Our target was a universal stress protein from Legionella: MYKNIIFATDLLKEHTAQAEKAANLAKQFHATLYLIHVIELPASIMVAQGLGFTELASPSKEDATTVLSMLGEQLNLPDDQLFVELGSVKEQILNKAKELNCQLIILGSHSTSGITFSLGGTANSIVHHAKCDVLTLRD

Our starting binder was this antibody Fv: VH: QVQLVQSGAEVKKPGASVKVSCKAFGYTSSKVTIHWVRQAPGQGLEWVGWIKYEDGETNYAQKFQGRVTMTRDTSISTAYMELSRLRSDDTAVYYCARAFETSSFFYIWGQGTMVTVSS VL: DIQMTQSPSSVSASVGDRVTIACRASESISNYLNWYQQRPGKAPQLLIYAASRLMSGVPSRFSGSGSGTDFTLTINSLQPEDFATYYCQQFSSDPLTFGGGTKLEIK

Predicted starting complex, target first:
């Protein structure tokens, strides 16, 4: 059934409760839970990086890593199950799920940002392009 | 969740040394920094220094240079702070606090260890 | 060393009040500022990190704002459990330094 599950989080306060739900679900399946946060880069930054300007990485990566690590400790997840990626939210989530051979992608909901968690753009594209099951959490 | 449990209260005479322990329970990342913060009775918080848990690198506040030594034992998930040549104004509650190496948020604190220095 | 100045040193307030606590750094620290709550006889607890980010489990009546040198902790609609001492702490550079504390007392 599910052996590897990845939860995509934007690291907002309401996603702590959703991460706990994801962890409980993974525990019920005896599955490995991975967490991913994607720092979205504007298209102009991604073009510059494609031209060799790799030092243009987001300055907030250290802060995001710290917050994700605090969440990982709360959920008893080792460091190698936690990922902070830079780039396109959709592409990074799908690529990591494929890399980790995940059978389930869990997406959280978000009341103010529509990037990863609206049922419109990014979430809809993940559902249509994923090669595994996708679950959206409410609240 | 990680918890930090510190060794018990100590009463010392001036000139002596004290070694306070801070043991982590629960799952613990190795990429953490253990900070030591003290609070004299009725006073505010004073940073003493930190130790990186993984490699043992330390940084001490200038006030404590030469008198403080921070160590850790990774086999028992424990950090230590030793303060030597104690004076009466070292009387304080000594806290350990956990932060990740990437940022100094003290998101988990030990319960504190009262160190009393009196003649 | 970066000096952190908190004001006021104490404040008396009633349950339901709105309270604002200020913290000023002697030089710019960007958003590298944390707020801690310490109840009597207890260890401090992290409330807010990076000036404005609430720790998990912290009620939404707490908020932080500011950048550079001037920072504010605001508590809306005080509850009985909020009567404690509050400390700001900069993490822009070592040595890490705390404000002097603000004791919030029941009126």
């Amino acid at each position: 059934m599910y052996k590897n599950i990845i939860f995509a989080t934007d690291l907002l306060k309401e996603h702590t409760a959703q991460a706990e739900k994801a962890a409980n679900l993974a525990k019920q399946f005896h599955a490995t839970l991975y967490l991913i946060h994607v720092i979205e880069l504007p298209a102009s930054i991604m073009v510059a990086q494609g031209l060799g300007f790799t030092e243009l990485a987001s300055p907030s990566k250290e802060d995001a890593t710290t917050v994700l690590s605090m969440l990982g400790e709360q959920l008893n997840l080792p460091d190698d199950q936690l990922f902070v990626e830079l780039g396109s939210v959709k592409e990074q989530i799908l690529n990591k799920a494929k890399e980790l051979n995940c059978q389930l992608i869990i997406l959280g909901s978000h009341s103010t940002s529509g990037i990863t968690f609206s049922l419109g753009g990014t979430a809809n594209s993940i559902v249509h392009h994923a090669k595994c099951d996708v679950l959206t959490l409410r609240d | 969740q990680v918890q930090l449990v510190q060794s018990g209260a100590e009463v010392k005479k001036p000139g002596a040394s004290v070694k306070v322990s801070c043991k982590a329970f629960g799952y613990t990342s190795s990429k953490v920094t253990i900070h030591w913060v003290r609070q004299a009775p009725g006073q505010g918080l004073e940073w003493v220094g930190w130790i990186k848990y993984e490699d043992g690198e330390t940084n001490y506040a200038q006030k404590f240079q030469g008198r403080v030594t921070m160590t850790r034992d990774t086999s028992i998930s424990t950090a230590y702070m030793e303060l030597s040549r104690l004076r009466s104004d070292d009387t304080a509650v000594y806290y350990c606090a956990r932060a990740f190496e990437t940022s100094s948020f003290f998101y988990i604190w030990g319960q504190g260890t009262m160190v009393t220095v009196s003649s | 060393d970066i000096q952190m100045t908190q004001s006021p040193s104490s404040v008396s307030a009633s349950v339901g009040d709105r309270v604002t606590i200020a913290c000023r750094a002697s030089e710019s620290i960007s958003n590298y500022l944390n707020w801690y709550q310490q109840r009597p006889g207890k260890a401090p607890q992290l409330l807010i990190y990076a000036a404005s980010r609430l720790m998990s489990g912290v009620p939404s009546r707490f908020s932080g704002s500011g950048s550079g040198t001037d920072f504010t902790l605001t508590i809306n609609s005080l509850q009985p459990e909020d009567f404690a001492t509050y400390y700001c702490q900069q993490f822009s550079s070592d040595p890490l330094t705390f404000g002097g504390g603000t004791k919030l007392e029941i009126k």

The site centred on a helical stretch of the target bearing Thr66, Val67, Met70 and Glu73, and ran on to Asn76 and Asp79 in a loop. I'll mark antibody residues HC or LC, for heavy or light chain, and leave the target's unmarked, numbering each chain sequentially. At the outset, HC Arg98 formed a salt bridge with Glu73, while aromatic side chains and LC Met55 gathered around Met70. All structures and outcomes here were computed, so experiments might tell a different story.

## Candidate 1

With HC S103T + LC Y49V introduced, the predicted verdict for binding was severe impairment. HC Ser103 had rested against Thr66, and LC Tyr49 against Val67 and Met70. Valine may have lacked the ring's reach, but no reliable pose emerged, and neither mutation was tested alone.

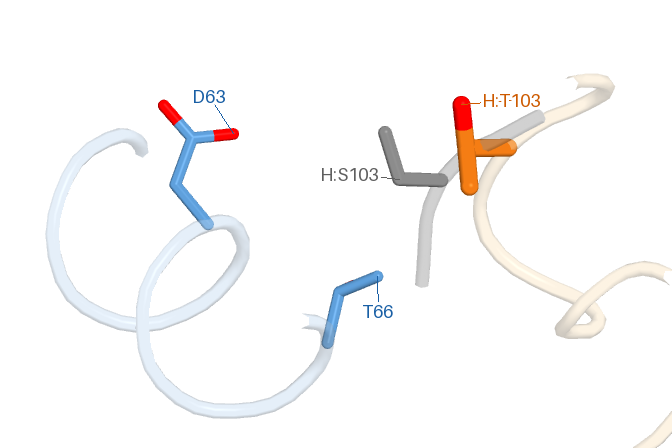
HC S103T beside Asp63 and Thr66, with the old side chain gray, the new one orange and target residues blue. Each close-up shows one of several predicted models, with close polar atoms joined by dashes; a bond that most other predictions lack is treated as absent in the text.

## Candidate 2

For HC S29R, the affinity prediction was a decline from the incumbent. HC Ser29 had hydrogen-bonded to Asp79 and made a backbone hydrogen bond with Glu73. Arginine might seem a natural partner for those acids, but perhaps it was too large; its placement was uncertain.

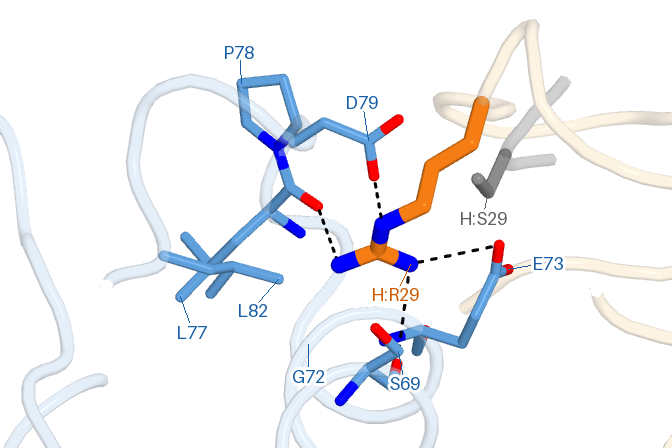
HC S29R with Glu73, Leu77 and Asp79.

## Candidate 3

Once HC F100M was made, predicted recognition of the target deteriorated. HC Phe100 had lain across Thr66, Ser69, Met70 and Glu73. In this setting a rigid ring may have steadied the interface better than flexible methionine, though there was no dependable pose to check.

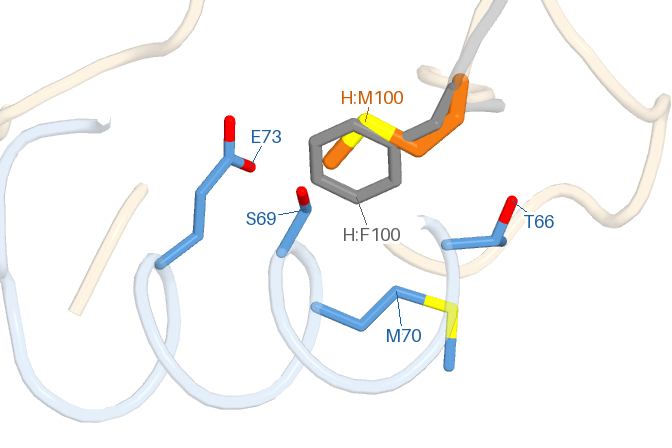
HC F100M with Thr66, Ser69, Met70 and Glu73.

## Candidate 4

For the HC Y107L variant, modelled affinity declined. HC Tyr107 had packed against Met70 and hydrogen-bonded to Glu73. The new geometry was unresolved, but leucine has no hydroxyl, so losing that bond was a plausible cost.

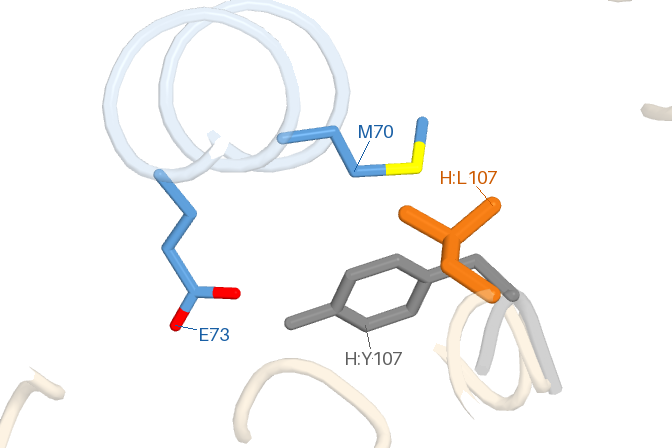
HC Y107L laid onto the incumbent's pose, with Met70 and Glu73.

## Candidate 5

When LC S56K was introduced, the computed verdict was impaired binding. LC Ser56 had only grazed Thr16 and Gln74, and the variant could not be placed reliably. Such faint contacts did not explain the loss.

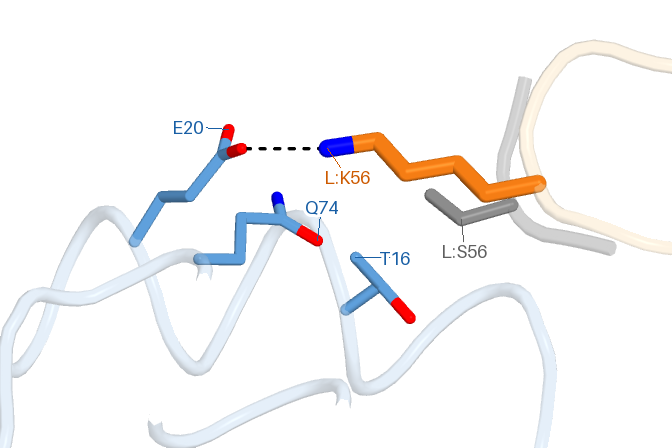
LC S56K with Thr16, Glu20 and Gln74.

## Candidate 6

The affinity forecast for HC S29H was a drop from the incumbent. Again the serine that bonded to Glu73 and Asp79 was gone, and again the pose was uncertain. Histidine and arginine differ chemically, so I'd suspect their shared bulk, or the missing hydroxyl.

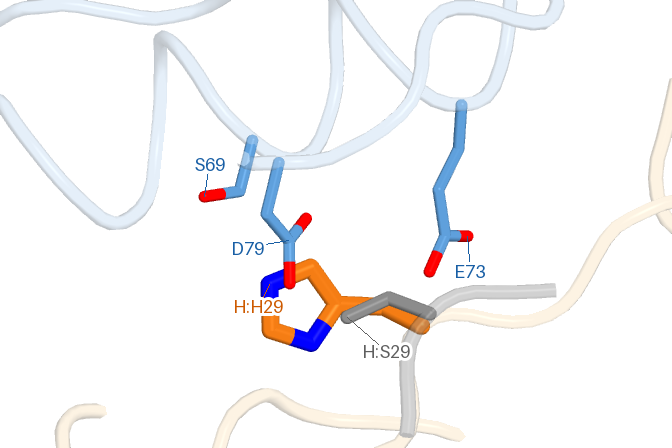
HC S29H with Ser69, Glu73 and Asp79.

## Candidate 7

With HC Y27S + HC S29N made, recognition was predicted to continue about unaltered, and the incumbent stayed. HC Tyr27 had leaned on Asn76, Leu77 and Pro78. In a shifted pose, HC Ser27 instead hydrogen-bonded to Glu73, while HC Asn29 kept a bond to Asp79 but lost the backbone bond with Glu73. Gains and losses may have cancelled.

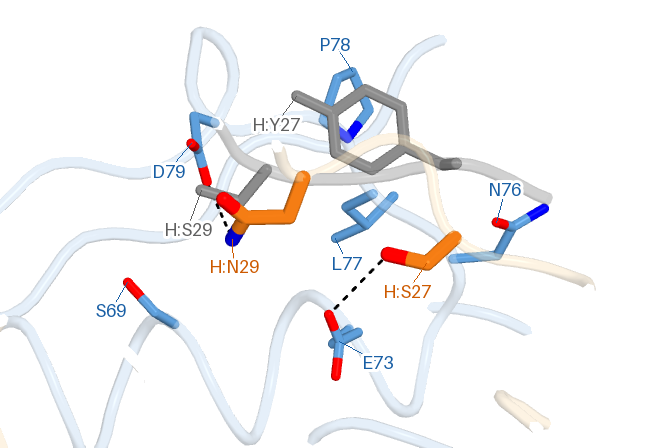
HC Y27S + HC S29N with Glu73, Asn76, Leu77, Pro78 and Asp79.

## Candidate 8

For HC F100M + LC S93T, predicted affinity fell. LC Ser93 had made no lasting target contact, and the pair gave no trustworthy pose. Removing the HC Phe100 ring from the helix had already hurt alone, and the light-chain mutation brought no rescue.

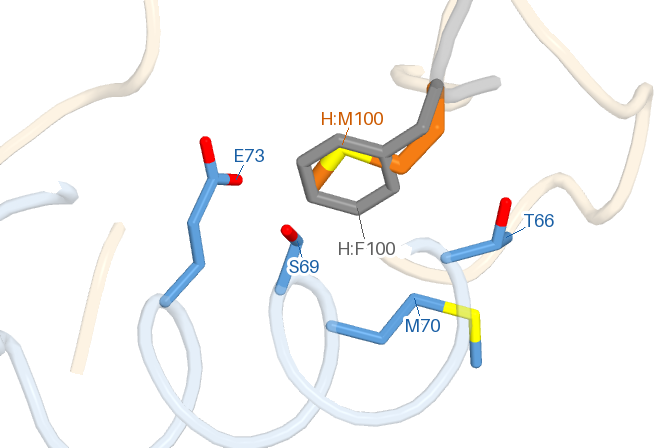
HC F100M against Thr66, Ser69, Met70 and Glu73.

## Candidate 9

With LC L54Y introduced, the predicted verdict was essentially no change, and the mutation was not kept. LC Leu54 had had no steady partner on the target, and tyrosine merely brushed Lys13, apparently too lightly to matter.

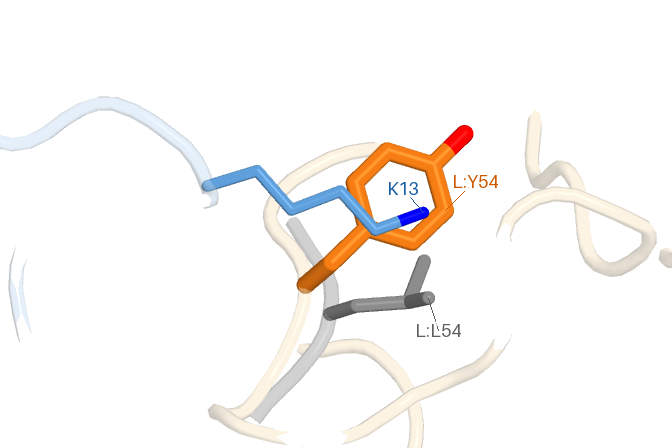
LC L54Y with Lys13.

## Candidate 10

For HC T28I + HC K31N, the affinity prediction was a steep decline from the incumbent. HC Thr28 had only skimmed Glu73, and HC Lys31 had scarcely reached Asp79. Removing positive charge near an acid might have contributed, but with no convincing new pose, the size of the loss went unexplained.

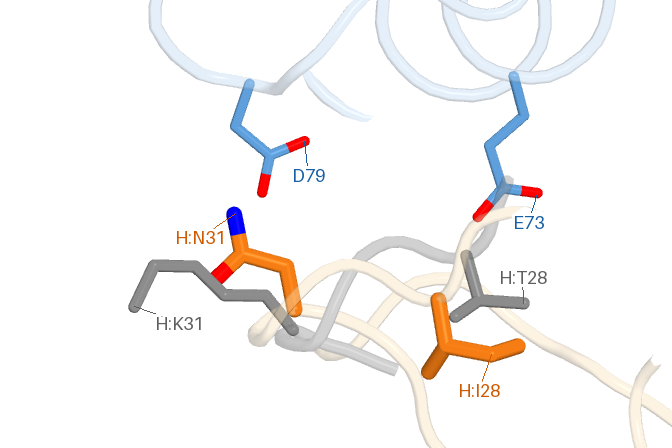
HC T28I + HC K31N laid onto the incumbent's pose, with Glu73 and Asp79.

## Candidate 11

Once HC T28K + HC S29K was made, modelled recognition deteriorated sharply. Lysines replaced a light touch on Glu73 and the serine bonded to Glu73 and Asp79, and no clear pose resulted. As with arginine, opposite charge seemed a poor substitute for a short, well-placed polar group.

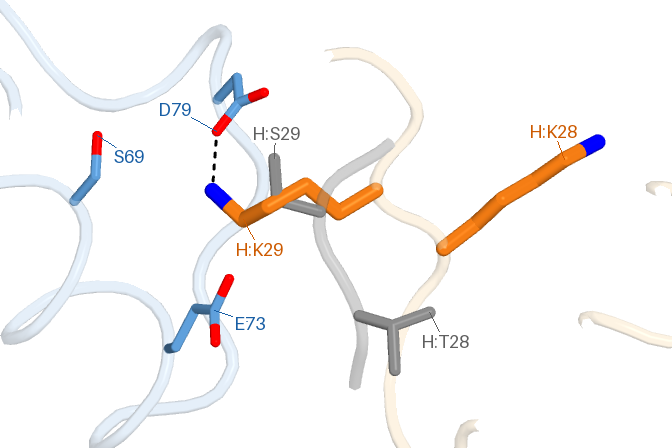
HC T28K + HC S29K with Ser69, Glu73 and Asp79.

## Candidate 12

For the LC Y49M + LC M55L variant, computed affinity declined. Both original residues had pressed on Met70, and LC Tyr49 also on Val67. The replacements were hydrophobic too, which suggested that shape mattered, although the pose was doubtful and their effects could not be separated.

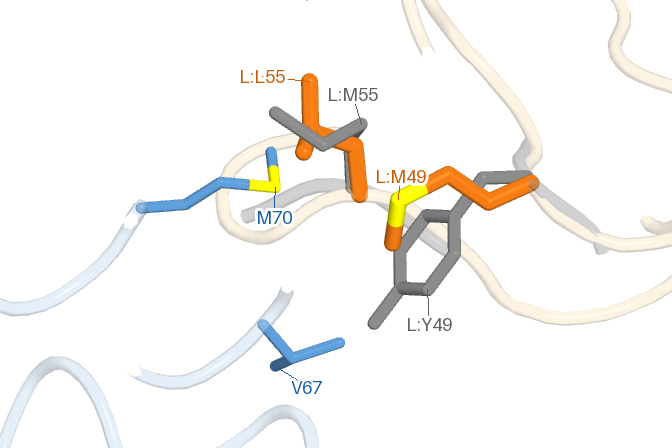
LC Y49M + LC M55L with Val67 and Met70.

## Candidate 13

When HC T102S was introduced, the predicted verdict for binding was impairment. HC Thr102 had hydrogen-bonded to Thr66 while packing against Glu62 and Thr65. Serine kept the hydroxyl, so the missing methyl may have supplied packing or oriented that bond. The variant's pose was too uncertain to tell.

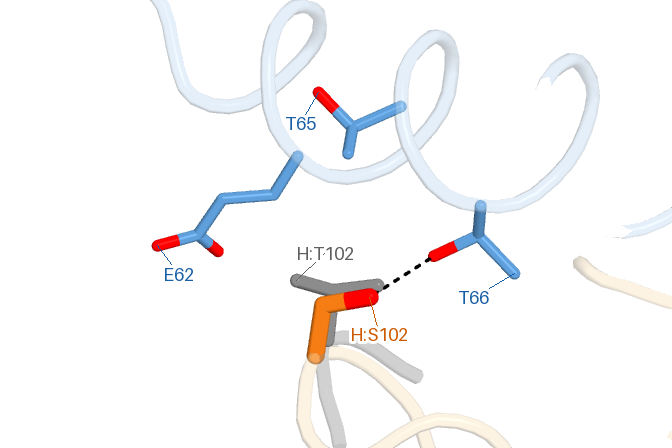
HC T102S with Glu62, Thr65 and Thr66.

## Candidate 14

The affinity forecast for HC Y27L + HC S29F was a decline from the incumbent. The pair replaced the ring lying on Asn76, Leu77 and Pro78, along with the serine bonded to Asp79, and gave no settled pose. A bulky, nonpolar group at HC position 29 was one plausible cause.

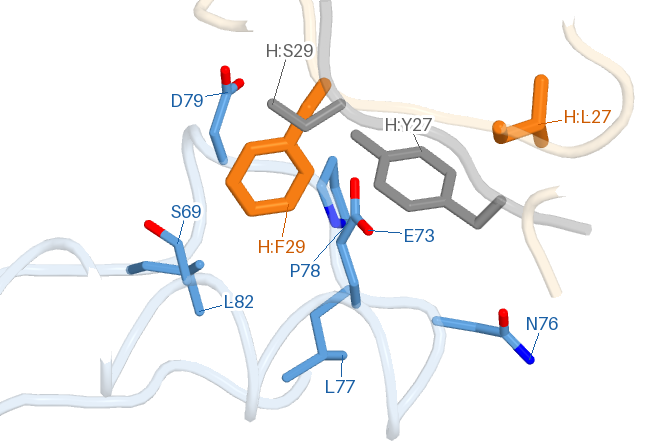
HC Y27L + HC S29F with Glu73, Asn76, Leu77, Pro78 and Asp79.

## Candidate 15

With HC Y27A made, predicted recognition improved, and this became the incumbent. Alanine gave up the tyrosine's packing on Asn76, Leu77 and Pro78, and only grazed Glu73. But neighbouring HC Thr28 now packed against Asn76 and hydrogen-bonded to the Leu77 backbone, while LC Arg53 bonded to the Leu11 backbone. Removing the ring seemingly let the antibody settle differently.

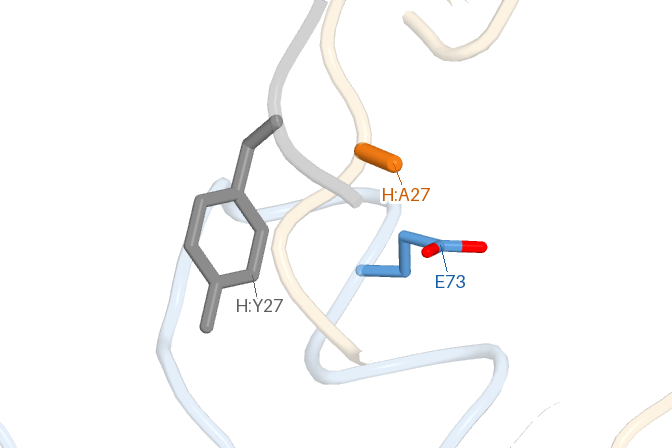
HC Y27A with Glu73, the old binder laid onto the new pose.

## Candidate 16

For HC F100M + LC F91Y, added on top of HC Y27A, modelled affinity improved greatly, and both mutations were carried forward. HC Met100 covered the same residues as the ring had: Thr66, Ser69, Met70 and Glu73. LC Phe91 had lacked a steady contact, whereas tyrosine, with its added hydroxyl, hydrogen-bonded to Asp63 and packed against it. HC Ser103 engaged Asp63 in the same ways and gained a backbone hydrogen bond with Thr66.

In exchange, HC Thr28 lost its bond to Leu77, HC Tyr107 its packing on Glu73, and LC Tyr49 its packing on Met70. The bonds around Asp63 offered an attractive explanation, but neither mutation was tried alone on this incumbent, so the credit belonged to the pair.

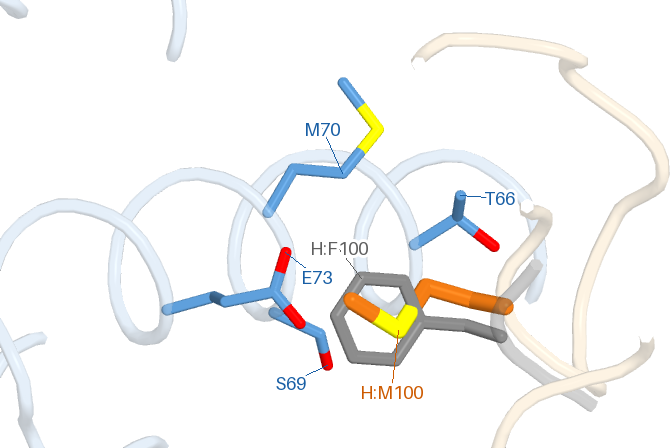
HC F100M beside Thr66, Ser69, Met70 and Glu73.

## Candidate 17

With LC R53K introduced, the computed verdict was impaired binding, and the incumbent stood. LC Arg53 had by now been resting on Pro59. Lysine held no steady contact, and LC Tyr32 met Pro59 instead. Since the charge was unchanged, arginine's reach or broad, flat tip probably mattered.

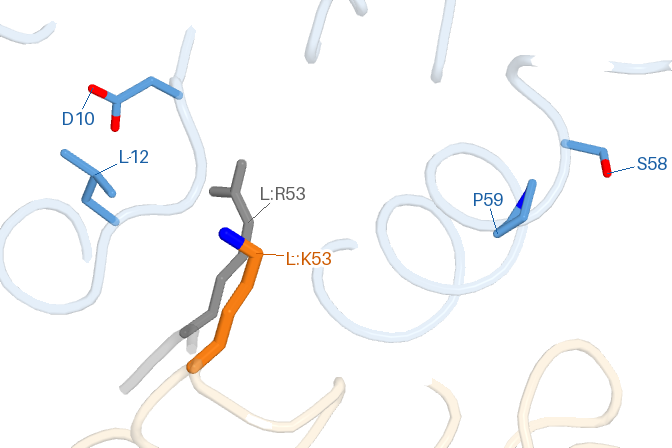
LC R53K with Asp10, Leu12, Ser58 and Pro59.

## The design and its lessons

The best design overall was candidate 16, carrying HC Y27A + HC F100M + LC F91Y, with a confidently modelled interface and far better predicted binding than the start: VH: QVQLVQSGAEVKKPGASVKVSCKAFGATSSKVTIHWVRQAPGQGLEWVGWIKYEDGETNYAQKFQGRVTMTRDTSISTAYMELSRLRSDDTAVYYCARAMETSSFFYIWGQGTMVTVSS VL: DIQMTQSPSSVSASVGDRVTIACRASESISNYLNWYQQRPGKAPQLLIYAASRLMSGVPSRFSGSGSGTDFTLTINSLQPEDFATYYCQQYSSDPLTFGGGTKLEIK

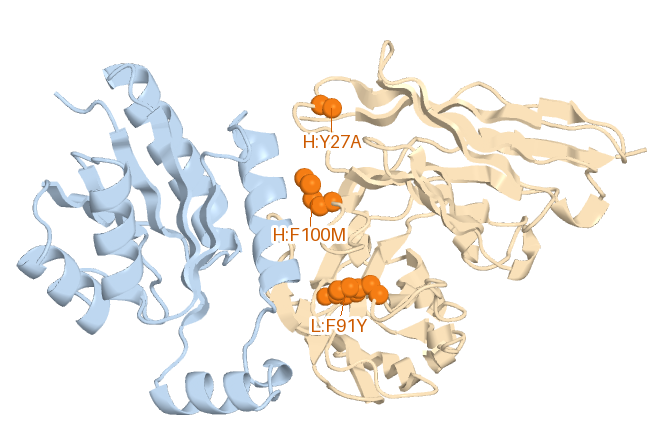
The whole final complex, with the target pale blue, the binder pale orange and side chains that differ from the start as orange spheres.

So what did the predictions favor? Along the helix, they favored hydrophobic packing flanked by polar partners for the acids. HC Met100, HC Tyr107 and LC Met55 covered Met70, LC Tyr49 covered Val67, and HC Thr102 and HC Phe105 met Thr66. Glu73 took a salt bridge from HC Arg98 and a hydrogen bond from HC Tyr107, while Asp63 paired with the hydroxyl-bearing LC Tyr91 and HC Ser103. Farther out, LC Arg53 lay on Pro59, LC Leu54 and LC Val58 met Lys13, and LC Ser56 bonded to Thr16.

The predictions preferred a small alanine to tyrosine at HC position 27, and a compact polar residue at HC position 29. Methionine at HC position 100 was favored only in the company of HC Ala27 and LC Tyr91. They argued against long, positive side chains at HC position 29 or LC position 56, against trading HC Tyr107 for leucine, and against even the conservative swaps of HC Thr102 to serine and LC Arg53 to lysine.